Substitutions in a nanobody against a blue copper domain protein

A loop phenylalanine is the most distinctive residue of this site on the target, a blue (type 1) copper domain-containing protein from Pseudomonadota. Its ring lies between a hydrophobic stretch of isoleucine, valine and proline and a polar edge bearing lysine and glutamate. Every structure and binding effect described here was predicted by computation, not measured.

Target sequence: MLMHKKRGSRVKVFGICLAFLLTPFVATKAYAGGYAQHQISIKGFEFVPKELQVSRGDTVVWVNHDIVPHSIVISSTEQAISPELESGETFIYVVGSSMAYECGLHPSMTGKLTIP

Starting nanobody: QVQLVESGGGSVQAGGSLRLSCAASGRTDSINVMAWFRQAPGKERENVAVIIVRGGKPYYAESVKGRFTISRDNAKNTVYLQMNSLKPEDTAVYYCAAVARQVVRVDPDGGYDYWGQGTQVTVSS

Folding the sequences together gives this model.
């Protein structure tokens, strides 16, 4: 899993998850090979949505709408995967697995990415 | 289960000062964060200042840094906004807001759980 960091700049680096892209077709969902992009808003000391269903290889973008800094920390390892995100800053992440996370500054703020 | 009541609004000339108060009542032991927002006519509501209840750490919007001070009286469950060096662009309805642990979310897009009715601040040039 390649982690991306963003600090209010628009410099963005996507890591390559091992995935095969399938061209989308009307025929079946099995051929919709494009990766989705999801947004999670950080607002009111809350991740919105709190729980998000994703697929491996998808991109998740956190956007901090609070004037208070927030960060993304993996709950199981306590490893920060983002810097502190100031107001308006974003963090971009390529999904590798399901994960529960929290704000490193405010641990009662929790969220979850789920791969069905 | 938490009620927030603002007071202290009014009219002042540019360069003046006002002090807003927000009294919290009800299940106030669940409040983690208190904040001030403002909404000027025709504009989006914006966060002005935040205070983290535990530890009392304050945060400010860039537009008010150095002029506004948020503080809290724990004994009274009251948050204040001292507004100095007021400008006409500070004219708005000011709202107190709180984040608390809550079973029911009022706004599905996230945000603060409790809001006051608002108090008008008018700054004339």
């Amino acid at each position: 899993m390649l982690m991306h960091k963003k600090r209010g700049s628009r410099v963005k680096v996507f890591g390559i998850c091992l995935a095969f892209l399938l061209t989308p077709f009307v025929a079946t969902k099995a051929y919709a090979g494009g990766y989705a992009q999801h947004q999670i808003s950080i607002k009111g000391f809350e991740f919105v949505p709190k729980e998000l269903q994703v697929s491996r290889g998808d991109t998740v973008v956190w956007v901090n709408h609070d004037i208070v800094p927030h960060s993304i920390v993996i709950s199981s390892t306590e490893q920060a995967i983002s810097p502190e995100l100031e107001s308006g800053e974003t963090f971009i992440y390529v999904v590798g697995s399901s994960m529960a996370y929290e704000c490193g500054l405010h641990p009662s703020m929790t969220g979850k990415l789920t791969i069905p | 289960q938490v009620q927030l009541v603002e007071s202290g609004g009014g009219s002042v000339q540019a360069g003046g000062s006002l002090r807003l108060s927000c009294a919290a009542s009800g299940r106030t032991d669940s409040i983690n964060v208190m904040a001030w927002f403002r909404q000027a006519p025709g504009k989006e509501r914006e966060n002005v200042a935040v205070i983290i209840v535990r530890g009392g750490k304050p945060y400010y919007a860039e537009s008010v840094k150095g002029r506004f001070t948020i503080s809290r009286d724990n004994a009274k469950n009251t948050v204040y906004l001292q507004m100095n060096s007021l400008k006409p662009e500070d004219t708005a309805v000011y709202y107190c807001a709180a984040v608390a642990r809550q079973v029911v979310r009022v706004d599905p897009d996230g945000g603060y759980d409790y809001w006051g009715q608002g108090t008008q601040v008018t700054v004339s040039s």

Numbering is sequential along each chain and follows no antibody scheme. In the starting model, binder Val33 in CDR1 and Val50 and Ile52 in CDR2 surrounded target Phe45. Val50 also reached target Ile67 and Val68, while binder Tyr59 rested on target Val68 and Pro69, and framework Asn47 met target Ile67. In CDR3, Arg105 formed a salt bridge with target Glu46, and Tyr112 lay against target Gly44. All substitutions were made in the binder, and each trial was built on and compared with the working design, the best up to that point.

Trial 1, V50N+Y59P+Y112P, was predicted to be strongly deleterious. It put an amide where Val50 had met target Phe45, Ile67 and Val68, and removed the tyrosine rings covering target Val68, Pro69 and Gly44. The variant could not be placed reliably on the target. Lost hydrophobic contact and the backbone constraints of proline were both plausible causes.

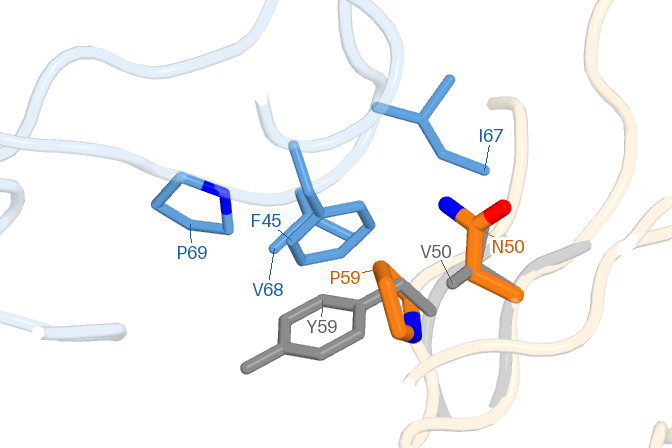
V50N+Y59P overlaid on the earlier pose, with old side chains in gray, new ones in orange and target Phe45, Ile67, Val68 and Pro69 in blue. Each close-up shows one of several predicted models, with close polar atoms joined by dashes; the text follows the consensus of the predictions, so the two can differ.

In trial 2, G110H ranked worse. Gly110 in CDR3 had grazed target Lys43, Glu46 and Val48, and with histidine there was no dependable pose. The position may have lacked room for a ring, or needed a backbone conformation that glycine adopts most easily.

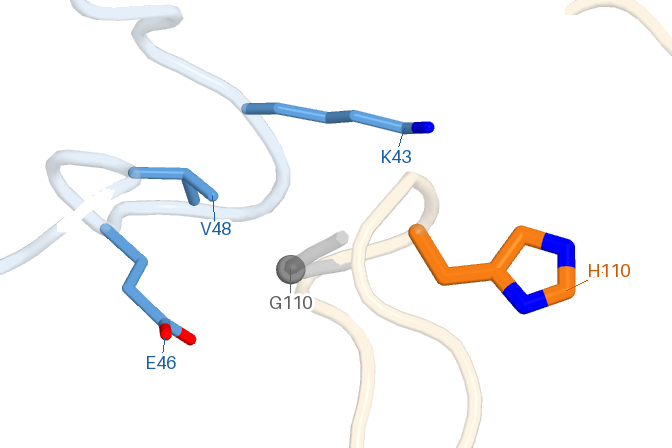
G110H overlaid on the earlier pose near target Lys43, Glu46 and Val48.

Trial 3 introduced V50A+G111D and was computed to be highly unfavorable. Alanine shortened the side chain facing target Phe45, Ile67 and Val68, while aspartate replaced a glycine that had skimmed target Lys43, Gly44 and Glu46. No reliable complex emerged. A cavity in the hydrophobic contact was a reasonable explanation, although V50A was not tested alone.

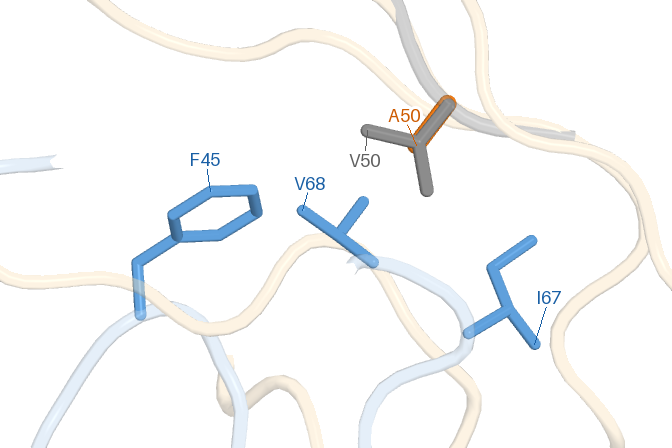
V50A on the earlier pose, with target Phe45, Ile67 and Val68.

Y59F+D109V+G111L, in trial 4, was predicted to bind far worse. It removed the hydroxyl from the ring over target Val68 and Pro69 and put hydrophobic side chains at two CDR3 positions that had lightly touched target Lys43 and its neighbors. These may have suited the polar edge poorly, but the pose was too uncertain to tell. The starting sequence remained the working design.

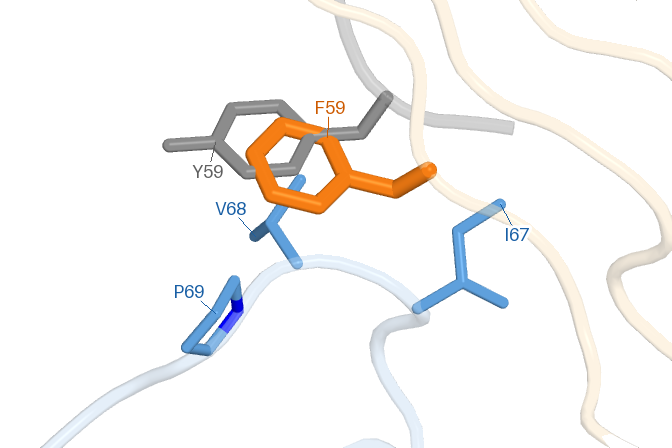
Y59F beside target Ile67, Val68 and Pro69.

Trial 5, V33I+V99I+P108A, was predicted to be beneficial. Binder Ile33 kept the contact with target Phe45, and Ile99 in CDR3 now pressed against that ring, which valine had scarcely reached. At binder position 108, a faint contact with target Val48 gave way to one with Glu46. The extra carbon of each isoleucine may have filled space around the phenylalanine, though no single substitution could be credited. All three were carried forward.

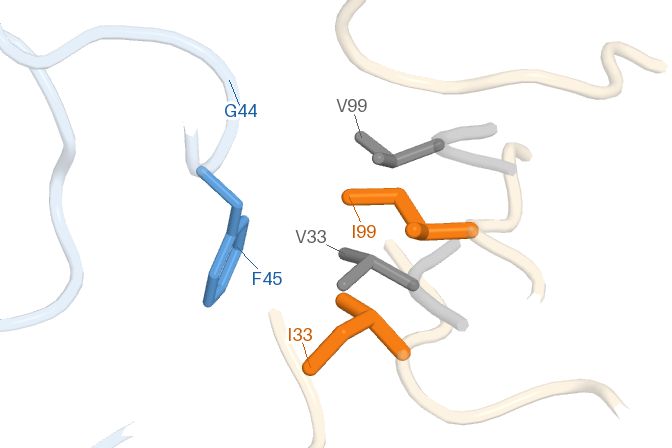
V33I+V99I with target Gly44 and Phe45.

In trial 6, R105G+D107S ranked better and entered the working design. Glycine gave up the salt bridge from binder Arg105 to target Glu46, and position 107 made no lasting contact as either aspartate or serine. The contacts did not explain the gain, but the salt bridge appeared dispensable in this combination.

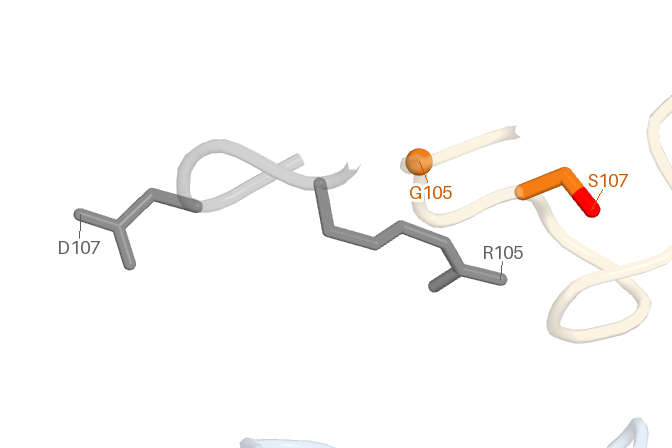
R105G+D107S with the old binder overlaid on the new pose and no target residue near enough to draw.

The I99Y+D109F variant of trial 7 was computed to be strongly unfavorable. Binder Ile99 had lain against target Phe45, whereas Asp109 had no persistent contact at this stage. With the two aromatic residues, the binder found no reliable placement, perhaps because tyrosine was too large for the space beside Phe45.

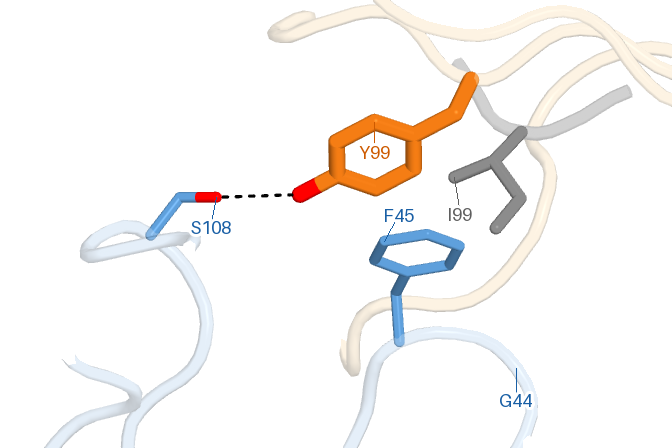
I99Y near target Gly44, Phe45 and Ser108.

Trial 8 tested I33T+A108R, which ranked far worse. Binder Thr33 still touched target Phe45, and neither alanine nor arginine at 108 engaged the target steadily. The contacts therefore left the loss unexplained. A hydroxyl beside the nonpolar ring or a long, charged side chain in CDR3 could have contributed.

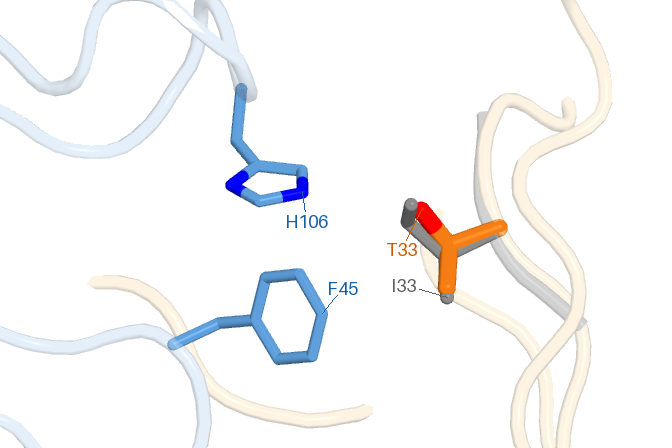
I33T near target Phe45 and His106, with the old binder overlaid on the new pose.

For trial 9, Y59F+A108H was predicted to be highly deleterious. Binder Phe59 retained the contacts with target Val68 and Pro69 and added Ile67, while His108, like alanine, had no stable partner. The wider hydrophobic contact gave no hint of the loss. Either the tyrosine hydroxyl mattered or, as trial 8 also allowed, position 108 tolerated larger residues poorly, and both were possible.

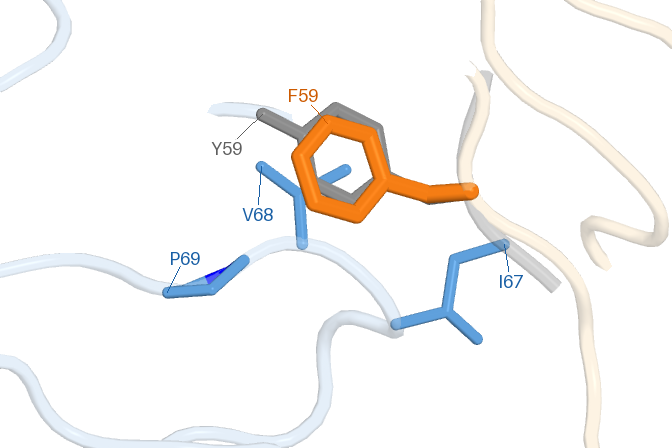
Y59F with target Ile67, Val68 and Pro69.

Trial 10, G111E alone, was predicted to bind better and was retained. Binder Gly111 had shared a backbone hydrogen bond with target Gly44. After the substitution the binder shifted, and Glu111 held no steady contact. An acidic side chain near target Lys43 may have been electrostatically helpful, but no direct interaction in this model accounted for the gain.

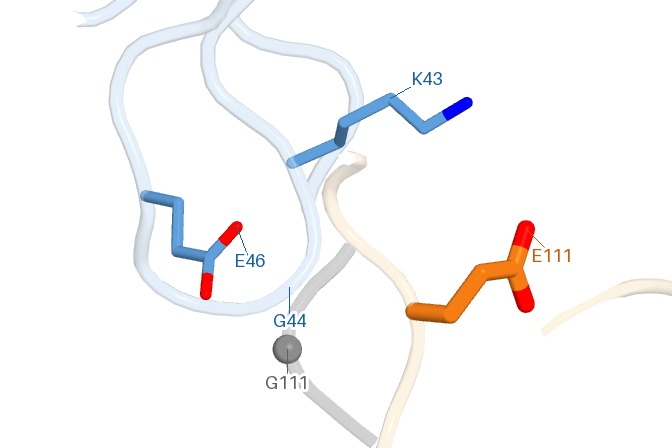
G111E beside target Lys43, Gly44 and Glu46.

In trial 11, G56D+V104P was computed to be favorable, and both substitutions joined the working design. Position 56 in CDR2 had no lasting contact before or after, while Pro104 brushed target Ser108, which valine had not. The pose moved again. Proline may have restrained CDR3 in a useful shape, although its effect was not separated from that of Asp56. In the resulting model, binder Gly110 made a backbone hydrogen bond with target Gly44, and binder Glu111 formed a salt bridge with target Lys43.

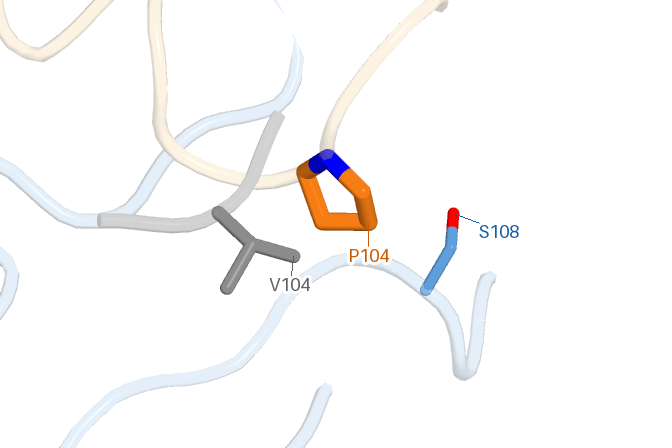
V104P with target Ser108.

Trial 12 combined I33F+G110D and ranked far worse. It altered both the isoleucine on target Phe45 and the glycine bonded to target Gly44, and yielded no trustworthy pose. Phenylalanine may have crowded the target ring, and aspartate, like histidine in trial 2, may have disturbed a turn suited to glycine.

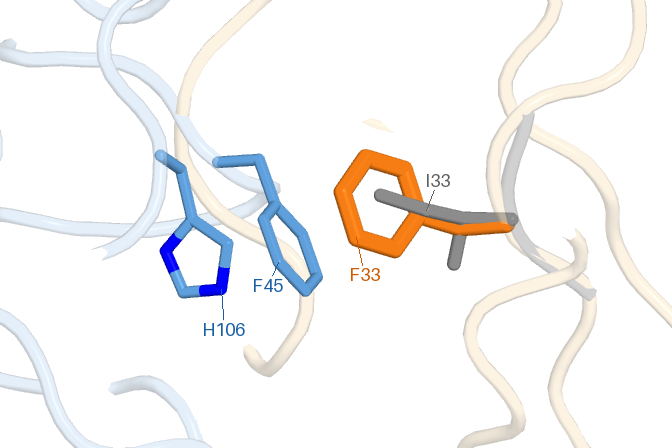
I33F on the earlier pose, with target Phe45 and His106.

V50R+I52L, in trial 13, was predicted to be severely deleterious. Both original residues had contacted target Phe45, with Val50 also spanning target Ile67 and Val68, and the variant could not be positioned with confidence. Burying a long, charged arginine in that patch was the likelier problem, though the altered branching of leucine could also have mattered.

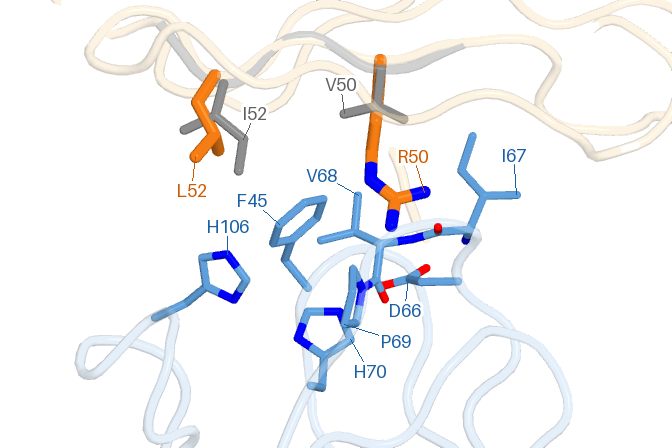
V50R+I52L overlaid on the earlier pose among target residues including Phe45, Ile67, Val68 and Pro69.

In trial 14, V50M+D109Q+Y112D was predicted to bind much worse. Methionine kept the position facing target Phe45, Ile67 and Val68 nonpolar but lengthened it. Glutamine removed a charge lying lightly against target Lys43 and Val48, and aspartate replaced the ring over target Gly44. Without a reliable pose, crowding at 50 could not be distinguished from the losses in CDR3.

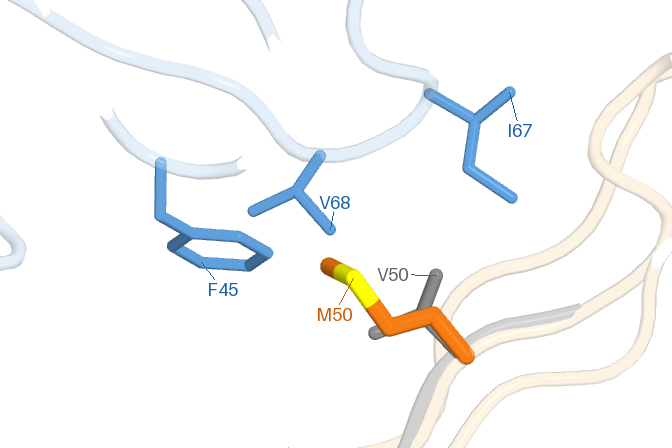
V50M on the earlier pose beside target Phe45, Ile67 and Val68.

Trial 15 made the single substitution D109E, which ranked worse. Binder Asp109 had grazed target Lys43 and Val48, whereas glutamate grazed Glu46 and Val48. Binder Ser107 gained a hydrogen bond to target Glu46, without a net benefit. The longer side chain may have carried its negative charge away from the lysine and toward another carboxylate.

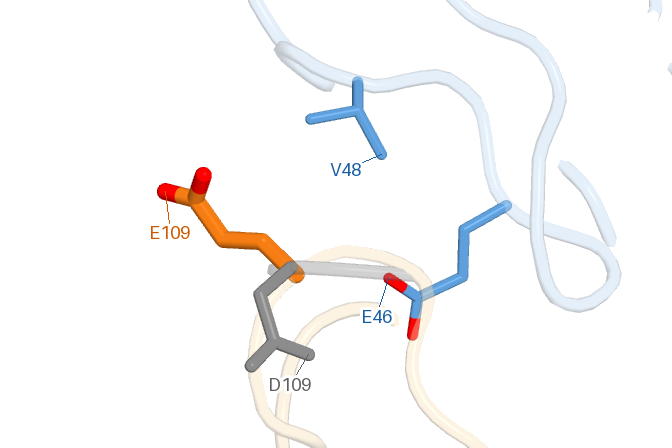
D109E with target Glu46 and Val48.

D109Y+G110W+Y112K was computed to be very unfavorable in trial 16. Large rings replaced the aspartate near target Lys43 and Val48 and the glycine bonded to target Gly44, while lysine replaced the tyrosine covering Gly44. The placement of the binder became uncertain, consistent with a CDR3 segment that ran too close to the target to accept such bulk.

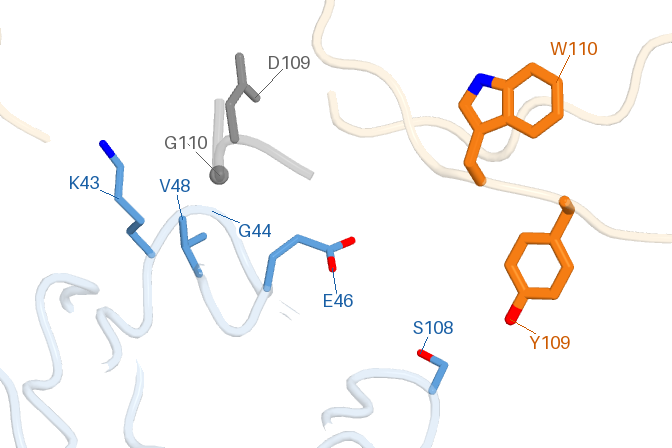
D109Y+G110W overlaid on the earlier pose near target Lys43, Gly44, Glu46, Val48 and Ser108.

Trial 17, I33H+I99T+G105N, ranked far worse. Both isoleucines had rested on target Phe45, with Ile99 also covering Gly44, while binder Gly105 had only skimmed target Glu46 and Lys50. No dependable complex was obtained. More polar surroundings for the phenylalanine were a plausible cause, though an effect of asparagine on the loop was not excluded.

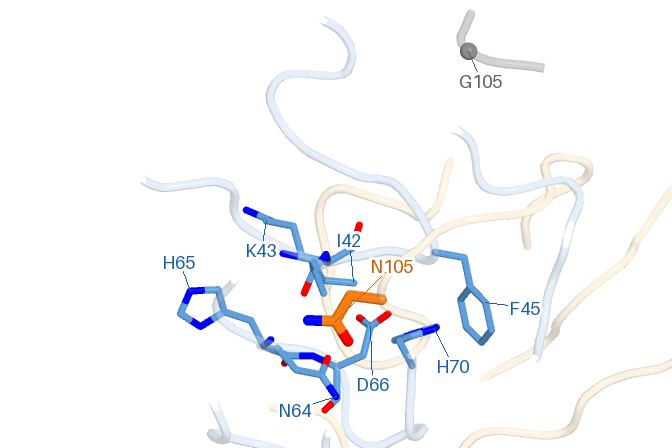
G105N on the earlier pose, with target residues including Lys43, Phe45, Asn64 and Asp66.

In trial 18, Y59E was predicted to be strongly deleterious. Tyrosine had covered target Val68 and Pro69, but glutamate reached only Val68, and the binder shifted. Because the substitution was made alone, it pointed directly to position 59, where a flexible, charged side chain was probably a poor replacement for a broad ring against proline.

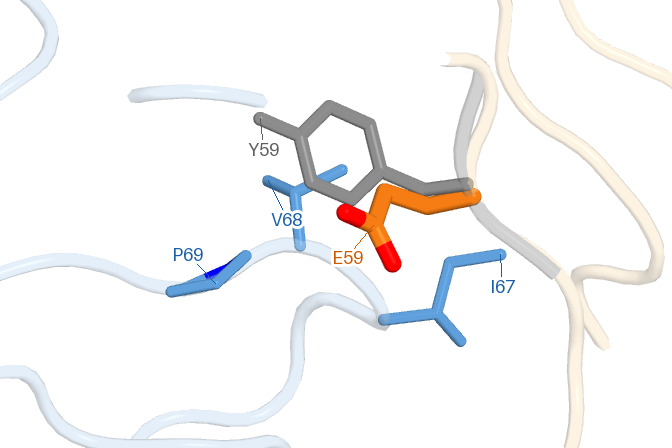
Y59E beside target Ile67, Val68 and Pro69.

The best design overall was that of trial 11, which carried V33I+G56D+V99I+V104P+R105G+D107S+P108A+G111E. It ranked far better than the starting nanobody, and its interface was predicted with confidence.

Final nanobody: QVQLVESGGGSVQAGGSLRLSCAASGRTDSINIMAWFRQAPGKERENVAVIIVRGDKPYYAESVKGRFTISRDNAKNTVYLQMNSLKPEDTAVYYCAAIARQVPGVSADGEYDYWGQGTQVTVSS

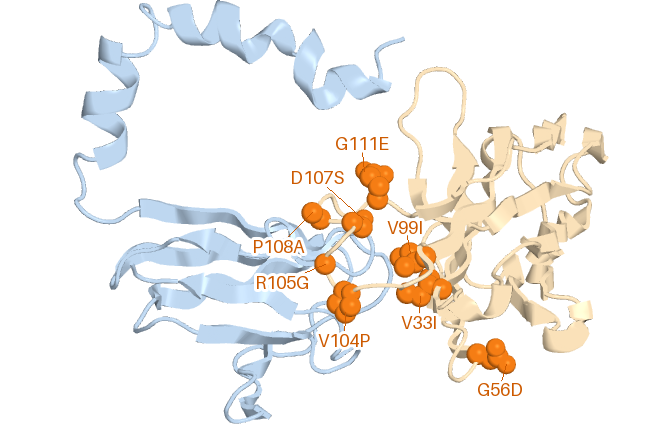
The whole final complex, with the target in pale blue, the binder in pale orange and side chains that differ from the start as orange spheres.

The predictions favored a binder that enclosed target Phe45 with medium-sized, branched aliphatic side chains: Ile33, Val50, Ile52 and Ile99. The adjoining target stretch from Ile67 to Pro69 was covered by binder Asn47, Val50 and a tyrosine at 59. Along the polar edge, the preferred CDR3 had a short acid at 109, glycine at 110 for the backbone bond to target Gly44, glutamate at 111 opposite target Lys43, and tyrosine at 112 over Gly44. Asp56, Pro104 and small residues at 105, 107 and 108 of the binder accompanied predicted gains despite little direct contact, and a salt bridge to target Glu46 was not required.

The predictions disfavored variants that placed polar, charged or aromatic residues around target Phe45, changed the size of binder Val50, enlarged position 108 or replaced Tyr112, although that evidence came from combined substitutions. The clearest changes to avoid, each tested alone, were glutamate in place of binder Tyr59, histidine in place of Gly110 and a longer acid in place of Asp109.